# A minibinder for thioredoxin-dependent peroxiredoxin, variant by variant

The starting design is a helical minibinder of 89 residues that rests against its target, thioredoxin-dependent peroxiredoxin, mainly through helix 4.

Target sequence: MTHLKEGDKAPDINAEDQNGNPIKLSDFKGKKVVLYFYPKDDTPGCTAEACNFRDNYQDLKDKGFELIGVSADTAAKHQKFATKYDLPFALIPDTEKEVIEAYGVWGLKKFMGREYDGIHRETFVIDEEGKIAKIYLKVKTKEATEQILADFS

Starting design: GNETVDKVEGVKDIVKEALRKGIISKRIADSFLYRLNKIGRLAKKDSKRALRLLKKVAKPLARVLFIKSQGNDEHMKFFQTAIDWMNDL

Modelled complex:
Amino acid sequence: MTHLKEGDKAPDINAEDQNGNPIKLSDFKGKKVVLYFYPKDDTPGCTAEACNFRDNYQDLKDKGFELIGVSADTAAKHQKFATKYDLPFALIPDTEKEVIEAYGVWGLKKFMGREYDGIHRETFVIDEEGKIAKIYLKVKTKEATEQILADFS
Amino acid sequence: GNETVDKVEGVKDIVKEALRKGIISKRIADSFLYRLNKIGRLAKKDSKRALRLLKKVAKPLARVLFIKSQGNDEHMKFFQTAIDWMNDL
């Protein structure tokens, strides 16, 4: 669970997308940013989430949202994932976990009494001024866009 | 302890729970457990090779669980958390 709170200044991002294009959070001033974190490319939950965002991408853009996905997969894996499912948005290959750790989504997970470290599926909406407007700790993967737009009419 | 043995036990626990929930049949569960028991014994002697074999078993297990969990939300949630953990292997 992230240490960040609604109202906090969003941690800066200075990274690249899967194609090597620069991504700086400051470039999105004046727009809301949906920044979503997911464990691993091309797995059923992560694919459902990405496809929901793809299917609603134009609606999000029309409503003033930009969309960025983040995992620790390599740029090459992100390119394959985006090509396979026709994903029209940026995926940050955060292999060193700089963005993942800055947003506090790397941490302890439990499954059947076993502990391991991993990426928590958490989504942040960053407002037009770079502040965290909403945090989703429990993401509805098949309804990720609907979940967000319910709070931002 | 032996980290690979612990990982094998975790995958065995997934198979046993899938059986208990009715996701897979006893025949399917026993087939996976037979292979996993052999890998667990190997892990005490050659953990690197055992881990490679475990990953090869985890892939068809994940596929079977995905197919058998269709149409049941509780089974699908179990499947999704199981593969999240198995990605840590």

Binder residues I14, F78, T81, A82 and W85 gather around target F111. From helix 1, D13 pairs with target R114 and E17 touches target M112. Binder F66, in helix 3, joins F79 against target P44, while binder D84, N87 and D88 reach a patch formed by target K40, K109 and Y116.

Every structure and binding effect here is a computational prediction, not a measurement.

## 1. A82I/D84I

Q: Is the A82I/D84I variant a gain, a loss or neutral for predicted binding?

A: Neutral. In helix 4, A82 touches target F111, whereas I82 finds no steady partner. D84 forms a salt bridge with target K109 and a hydrogen bond with Y116, while I84 simply lies against target K40 and Y116. The binder also sits differently, so the original pose may not tolerate these mutations. Neither is kept.

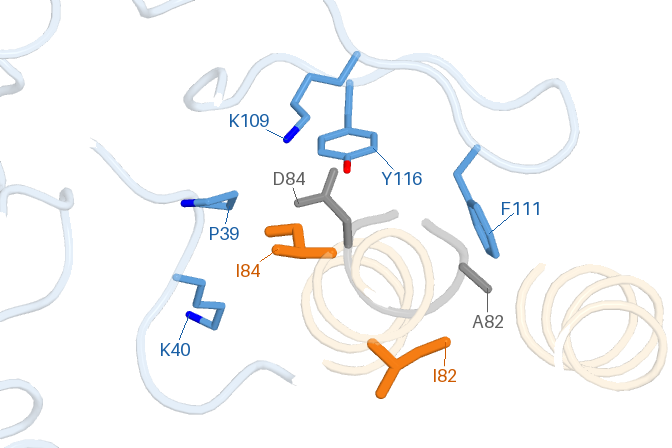
A82I/D84I near target K40, K109, F111 and Y116, with old side chains in gray, new ones in orange and target residues in blue. Dashes in these pictures mark polar contacts in a single prediction; the discussion ignores those that don't recur across predictions.

## 2. F79L/D84N

Q: With F79L/D84N, would the binder be expected to hold the target more firmly?

A: No, far less firmly, and it has no reliable placement. Leucine replaces the ring touching target P44, and asparagine removes the charge paired with target K109. Losing that salt bridge may matter, but the two effects cannot be separated here.

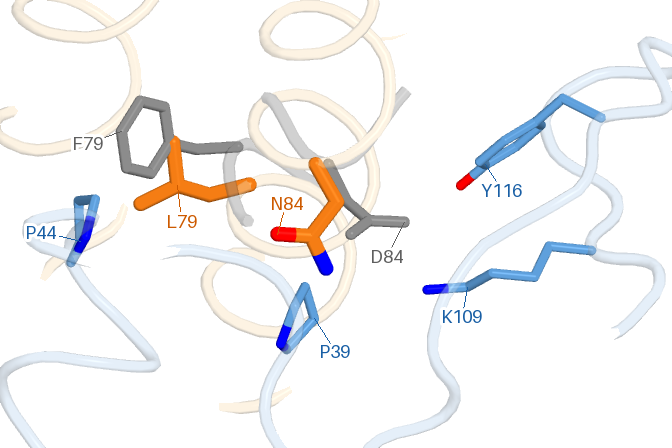
F79L/D84N beside target P39, P44, K109 and Y116.

## 3. D13Y

Q: Is the binder predicted to bind better or worse after D13Y?

A: Much worse. D13 links helix 1 to target R114 through a salt bridge, and with tyrosine no clear pose emerges. A bulky, neutral ring is probably a poor substitute for a small acid facing arginine.

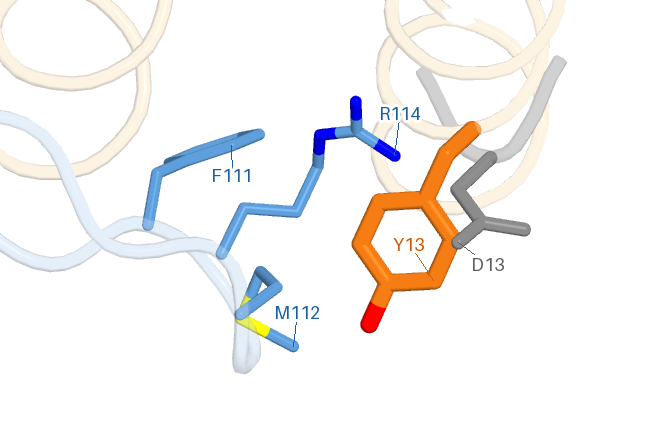
D13Y with target F111, M112 and R114.

## 4. I14K/W85R

Q: Does I14K/W85R weaken predicted binding?

A: Yes, greatly. I14 in helix 1 and W85 in helix 4 both meet target F111, and W85 also touches target R114 and Y116. The variant cannot be placed with confidence. Two positive charges likely suit neither the aromatic surface nor the nearby arginine, though their individual shares are unknown.

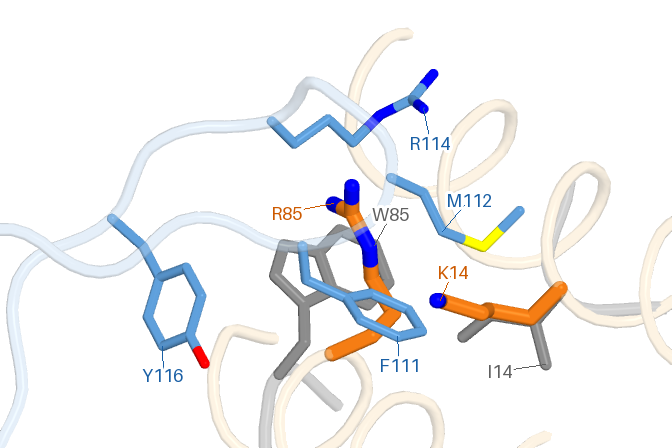
I14K/W85R overlaid on the earlier design's pose, with target F111, M112, R114 and Y116.

## 5. N87E

Q: Does N87E count as a gain, a loss or neutral for computed binding?

A: A loss. N87, near the end of helix 4, rests against target K40. Glutamate might seem a natural partner for lysine, yet the variant has no dependable pose. Its extra length may fit poorly, but there are no contacts to confirm this.

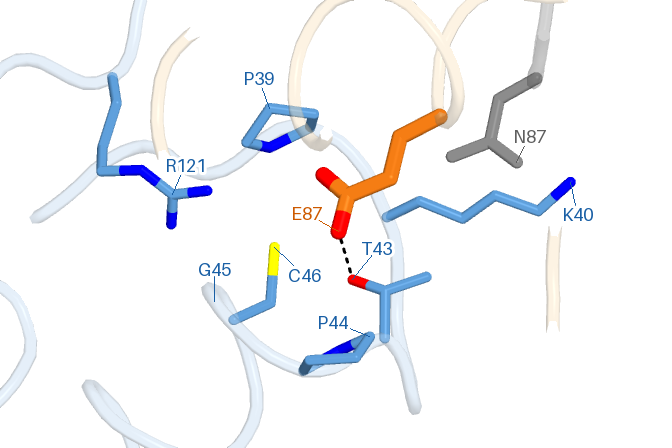
N87E amid target residues including K40, T43, P44 and R121.

## 6. W85Y

Q: Would W85Y give the binder a firmer predicted hold?

A: No, a far looser one, with the pose left uncertain. Tryptophan spans target F111, R114 and Y116. Tyrosine is also aromatic, but its single ring probably covers too little of that surface.

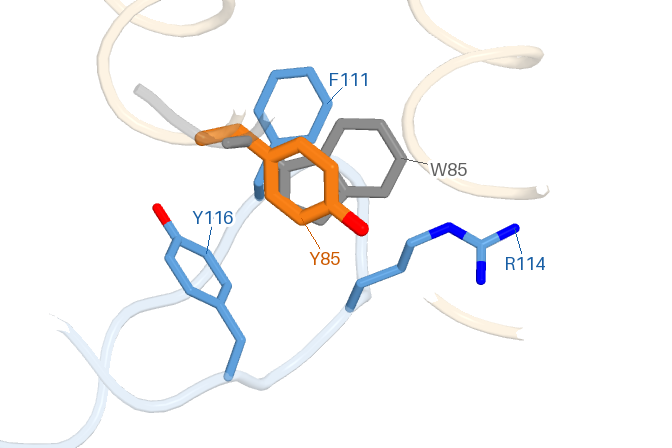
W85Y next to target F111, R114 and Y116.

## 7. I14M

Q: Should we expect better or worse binding after I14M?

A: Far worse. I14 sits against target F111, and the methionine variant yields no trustworthy pose. Hydrophobicity alone seems insufficient: branched isoleucine may supply a shape that a longer, flexible chain cannot.

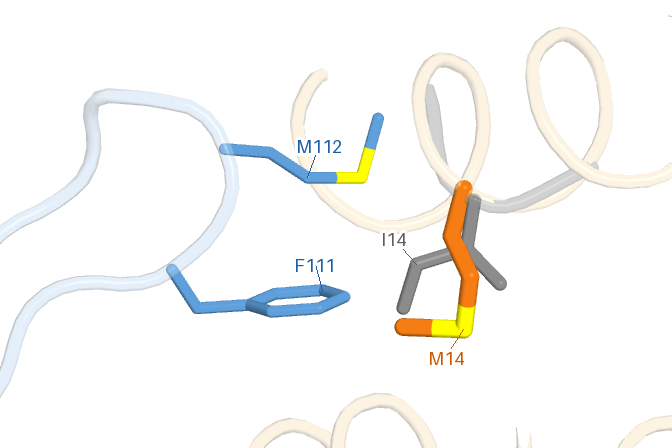
I14M superimposed on the earlier design's pose, with target F111 and M112.

## 8. D84F

Q: Does D84F make this a weaker binder in the predictions?

A: Yes, much weaker, with no convincing placement. Phenylalanine can form neither aspartate's salt bridge to target K109 nor its hydrogen bond to Y116, and the ring may crowd the site. The starting design remains the best design so far.

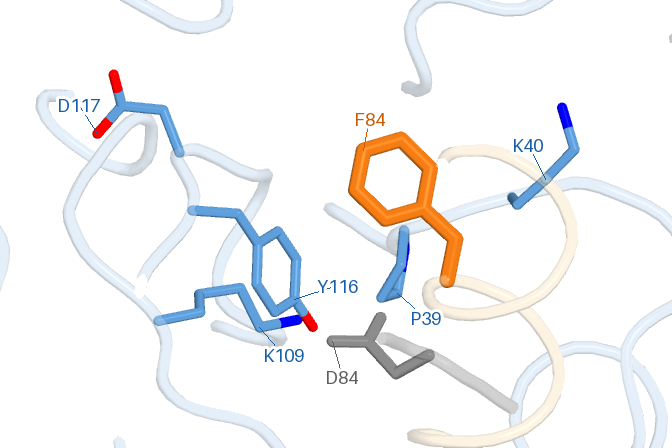
D84F near target P39, K40, K109 and Y116.

## 9. F79A

Q: How should F79A be labelled for predicted binding: gain, loss or neutral?

A: Gain. F79 in helix 4 touches target P44, while alanine makes no lasting target contact. Elsewhere, binder D13 now meets target M112, binder Q70 hydrogen-bonds to target K142, and binder D84 gains a salt bridge to target R121 while losing its hydrogen bond to Y116. Removing the ring may let the binder settle more favorably. F79A is carried forward.

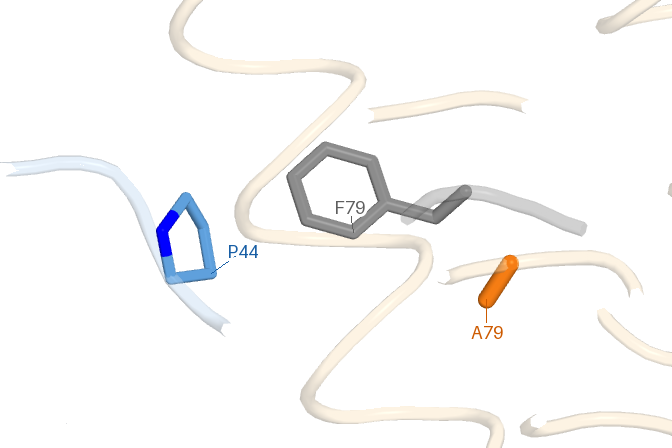
F79A beside target P44.

## 10. N87Q

Q: With N87Q added to the best design so far, is the modelled grip firmer?

A: No, less firm. In the F79A design, N87 makes a backbone hydrogen bond to target K40 and touches both K40 and T43. Glutamine keeps the K40 contacts but loses T43, and binder D88 parts from target Y116. As with glutamate, the longer side chain may be awkward here. N87Q is dropped.

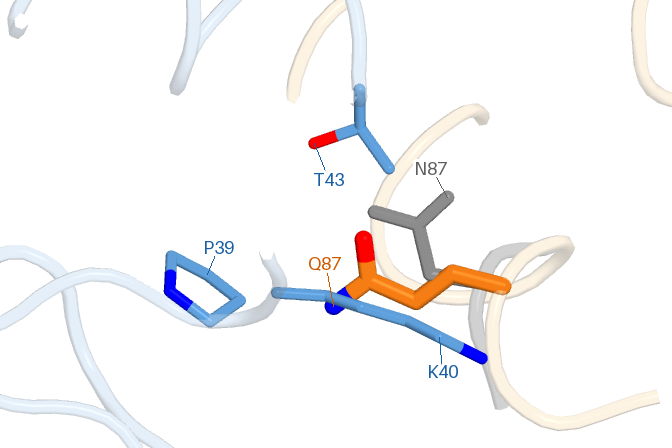
N87Q with target P39, K40 and T43.

## 11. D84Y

Q: Is computed binding better or worse after D84Y?

A: Far worse. In the best design so far, D84 bridges to both target K109 and R121. Tyrosine leaves the binder without a reliable pose. Like phenylalanine, it puts an uncharged ring where a compact acid seems better suited.

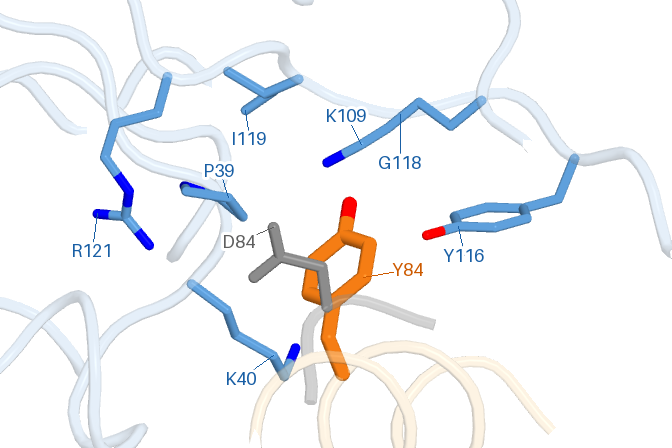
D84Y among target residues including K40, K109, Y116 and R121.

## 12. A82K

Q: Is A82K expected to make the binder weaker?

A: Yes, by a wide margin. A82 belongs to the cluster around target F111, and the lysine variant's placement is unresolved. Isoleucine is tolerated here in variant 1, albeit with a second mutation and another pose, so charge may matter more than size alone.

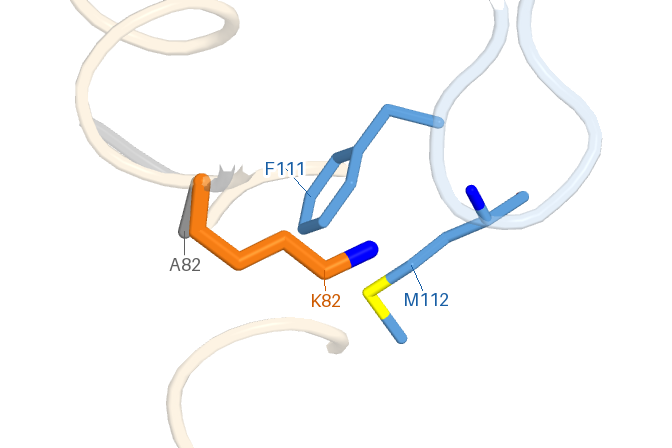
A82K laid over the earlier design's pose, with target F111 and M112.

## 13. N87S

Q: Is N87S a predicted gain, loss or neutral change?

A: Neutral. Serine retains the backbone hydrogen bond and packing with target K40, but not the contact with T43. Losing T43 is therefore unlikely by itself to explain N87Q, and side-chain length fits the results better. The best design so far keeps N87.

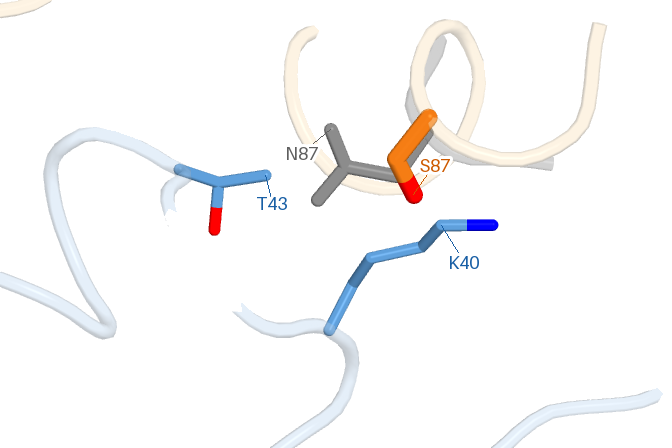
N87S alongside target K40 and T43.

## 14. D88S

Q: Would the binder be predicted to hold on more firmly with D88S?

A: Yes, far more firmly. At the end of helix 4, aspartate and serine both touch target Y116. Binder F66 gains contacts with target D42 and T43, although binder R63 comes near the like-charged target K84. Three links disappear: binder Q70 to target K142, D84 to target R121, and the backbone hydrogen bond from N87 to target K40.

These mixed changes do not readily explain so large a gain, though a small, neutral side chain may sit more comfortably against the target's tyrosine. D88S joins F79A in the best design so far.

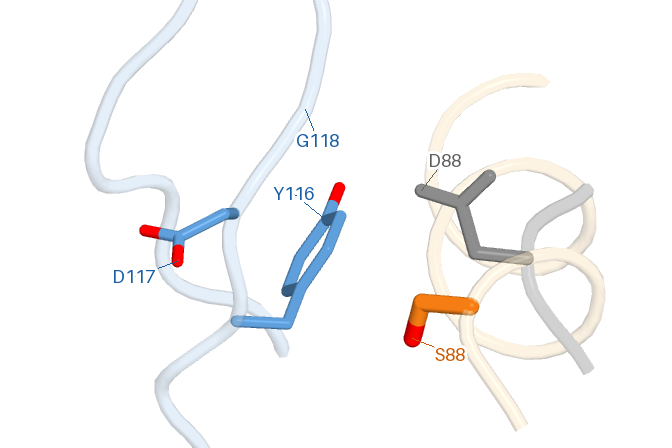
D88S near target Y116, D117 and G118.

## 15. K77E/T81D

Q: Does K77E/T81D weaken modelled binding?

A: No, it strengthens it. Both positions lie in helix 4. Binder residue 77 has no steady target contact before or after, residue 81 touches target F111 in both forms, and binder F78 gains a contact with target M112. The added negative charge may complement the site's lysines and arginines, but neither mutation can be credited alone. Both are kept.

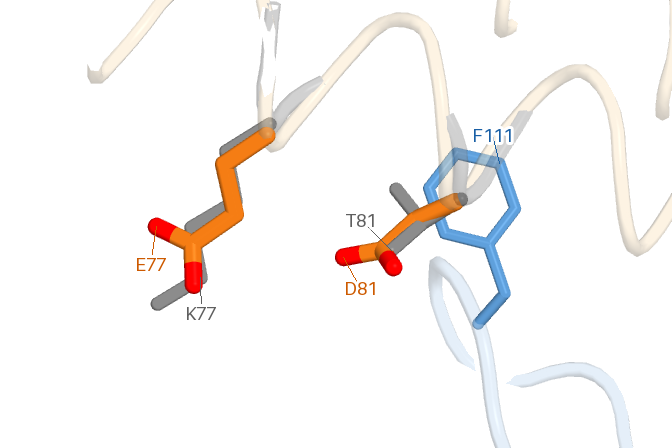
K77E/T81D with target F111.

## What this target wants from a binder

The best design overall is K77E/F79A/T81D/D88S, predicted to bind far better than the start and with a confidently modelled interface.

Final design: GNETVDKVEGVKDIVKEALRKGIISKRIADSFLYRLNKIGRLAKKDSKRALRLLKKVAKPLARVLFIKSQGNDEHMEFAQDAIDWMNSL

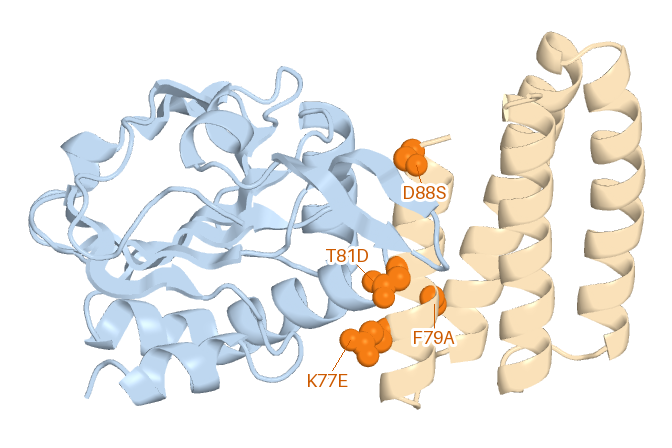
The whole final complex, with the target in pale blue, the binder in pale orange and side chains that differ from the start as orange spheres.

The predictions favor a largely hydrophobic cradle for target F111, built from branched I14, aromatic F78, small A82 and the broad ring system of W85, which also reaches target R114 and Y116. They favor short acids at binder positions 13 and 84, paired with target R114 and K109 respectively.

Binder F66, M76 and I83 cover target P44. Binder Q80 hydrogen-bonds to target T43 and the backbone of G45 and C46, and binder D73 pairs with target K142. No variant tests these five binder positions directly.

Along helix 4, the predictions prefer alanine at 79, a short, neutral polar residue at 87, serine at 88, and acids at 77 and 81 taken together. They disfavor aromatic rings at 13 or 84, longer side chains at 87, and positive charges in the cradle around target F111. Even the conservative mutations I14M and W85Y carry a large predicted cost, which suggests that this patch demands a particular shape as well as hydrophobic chemistry.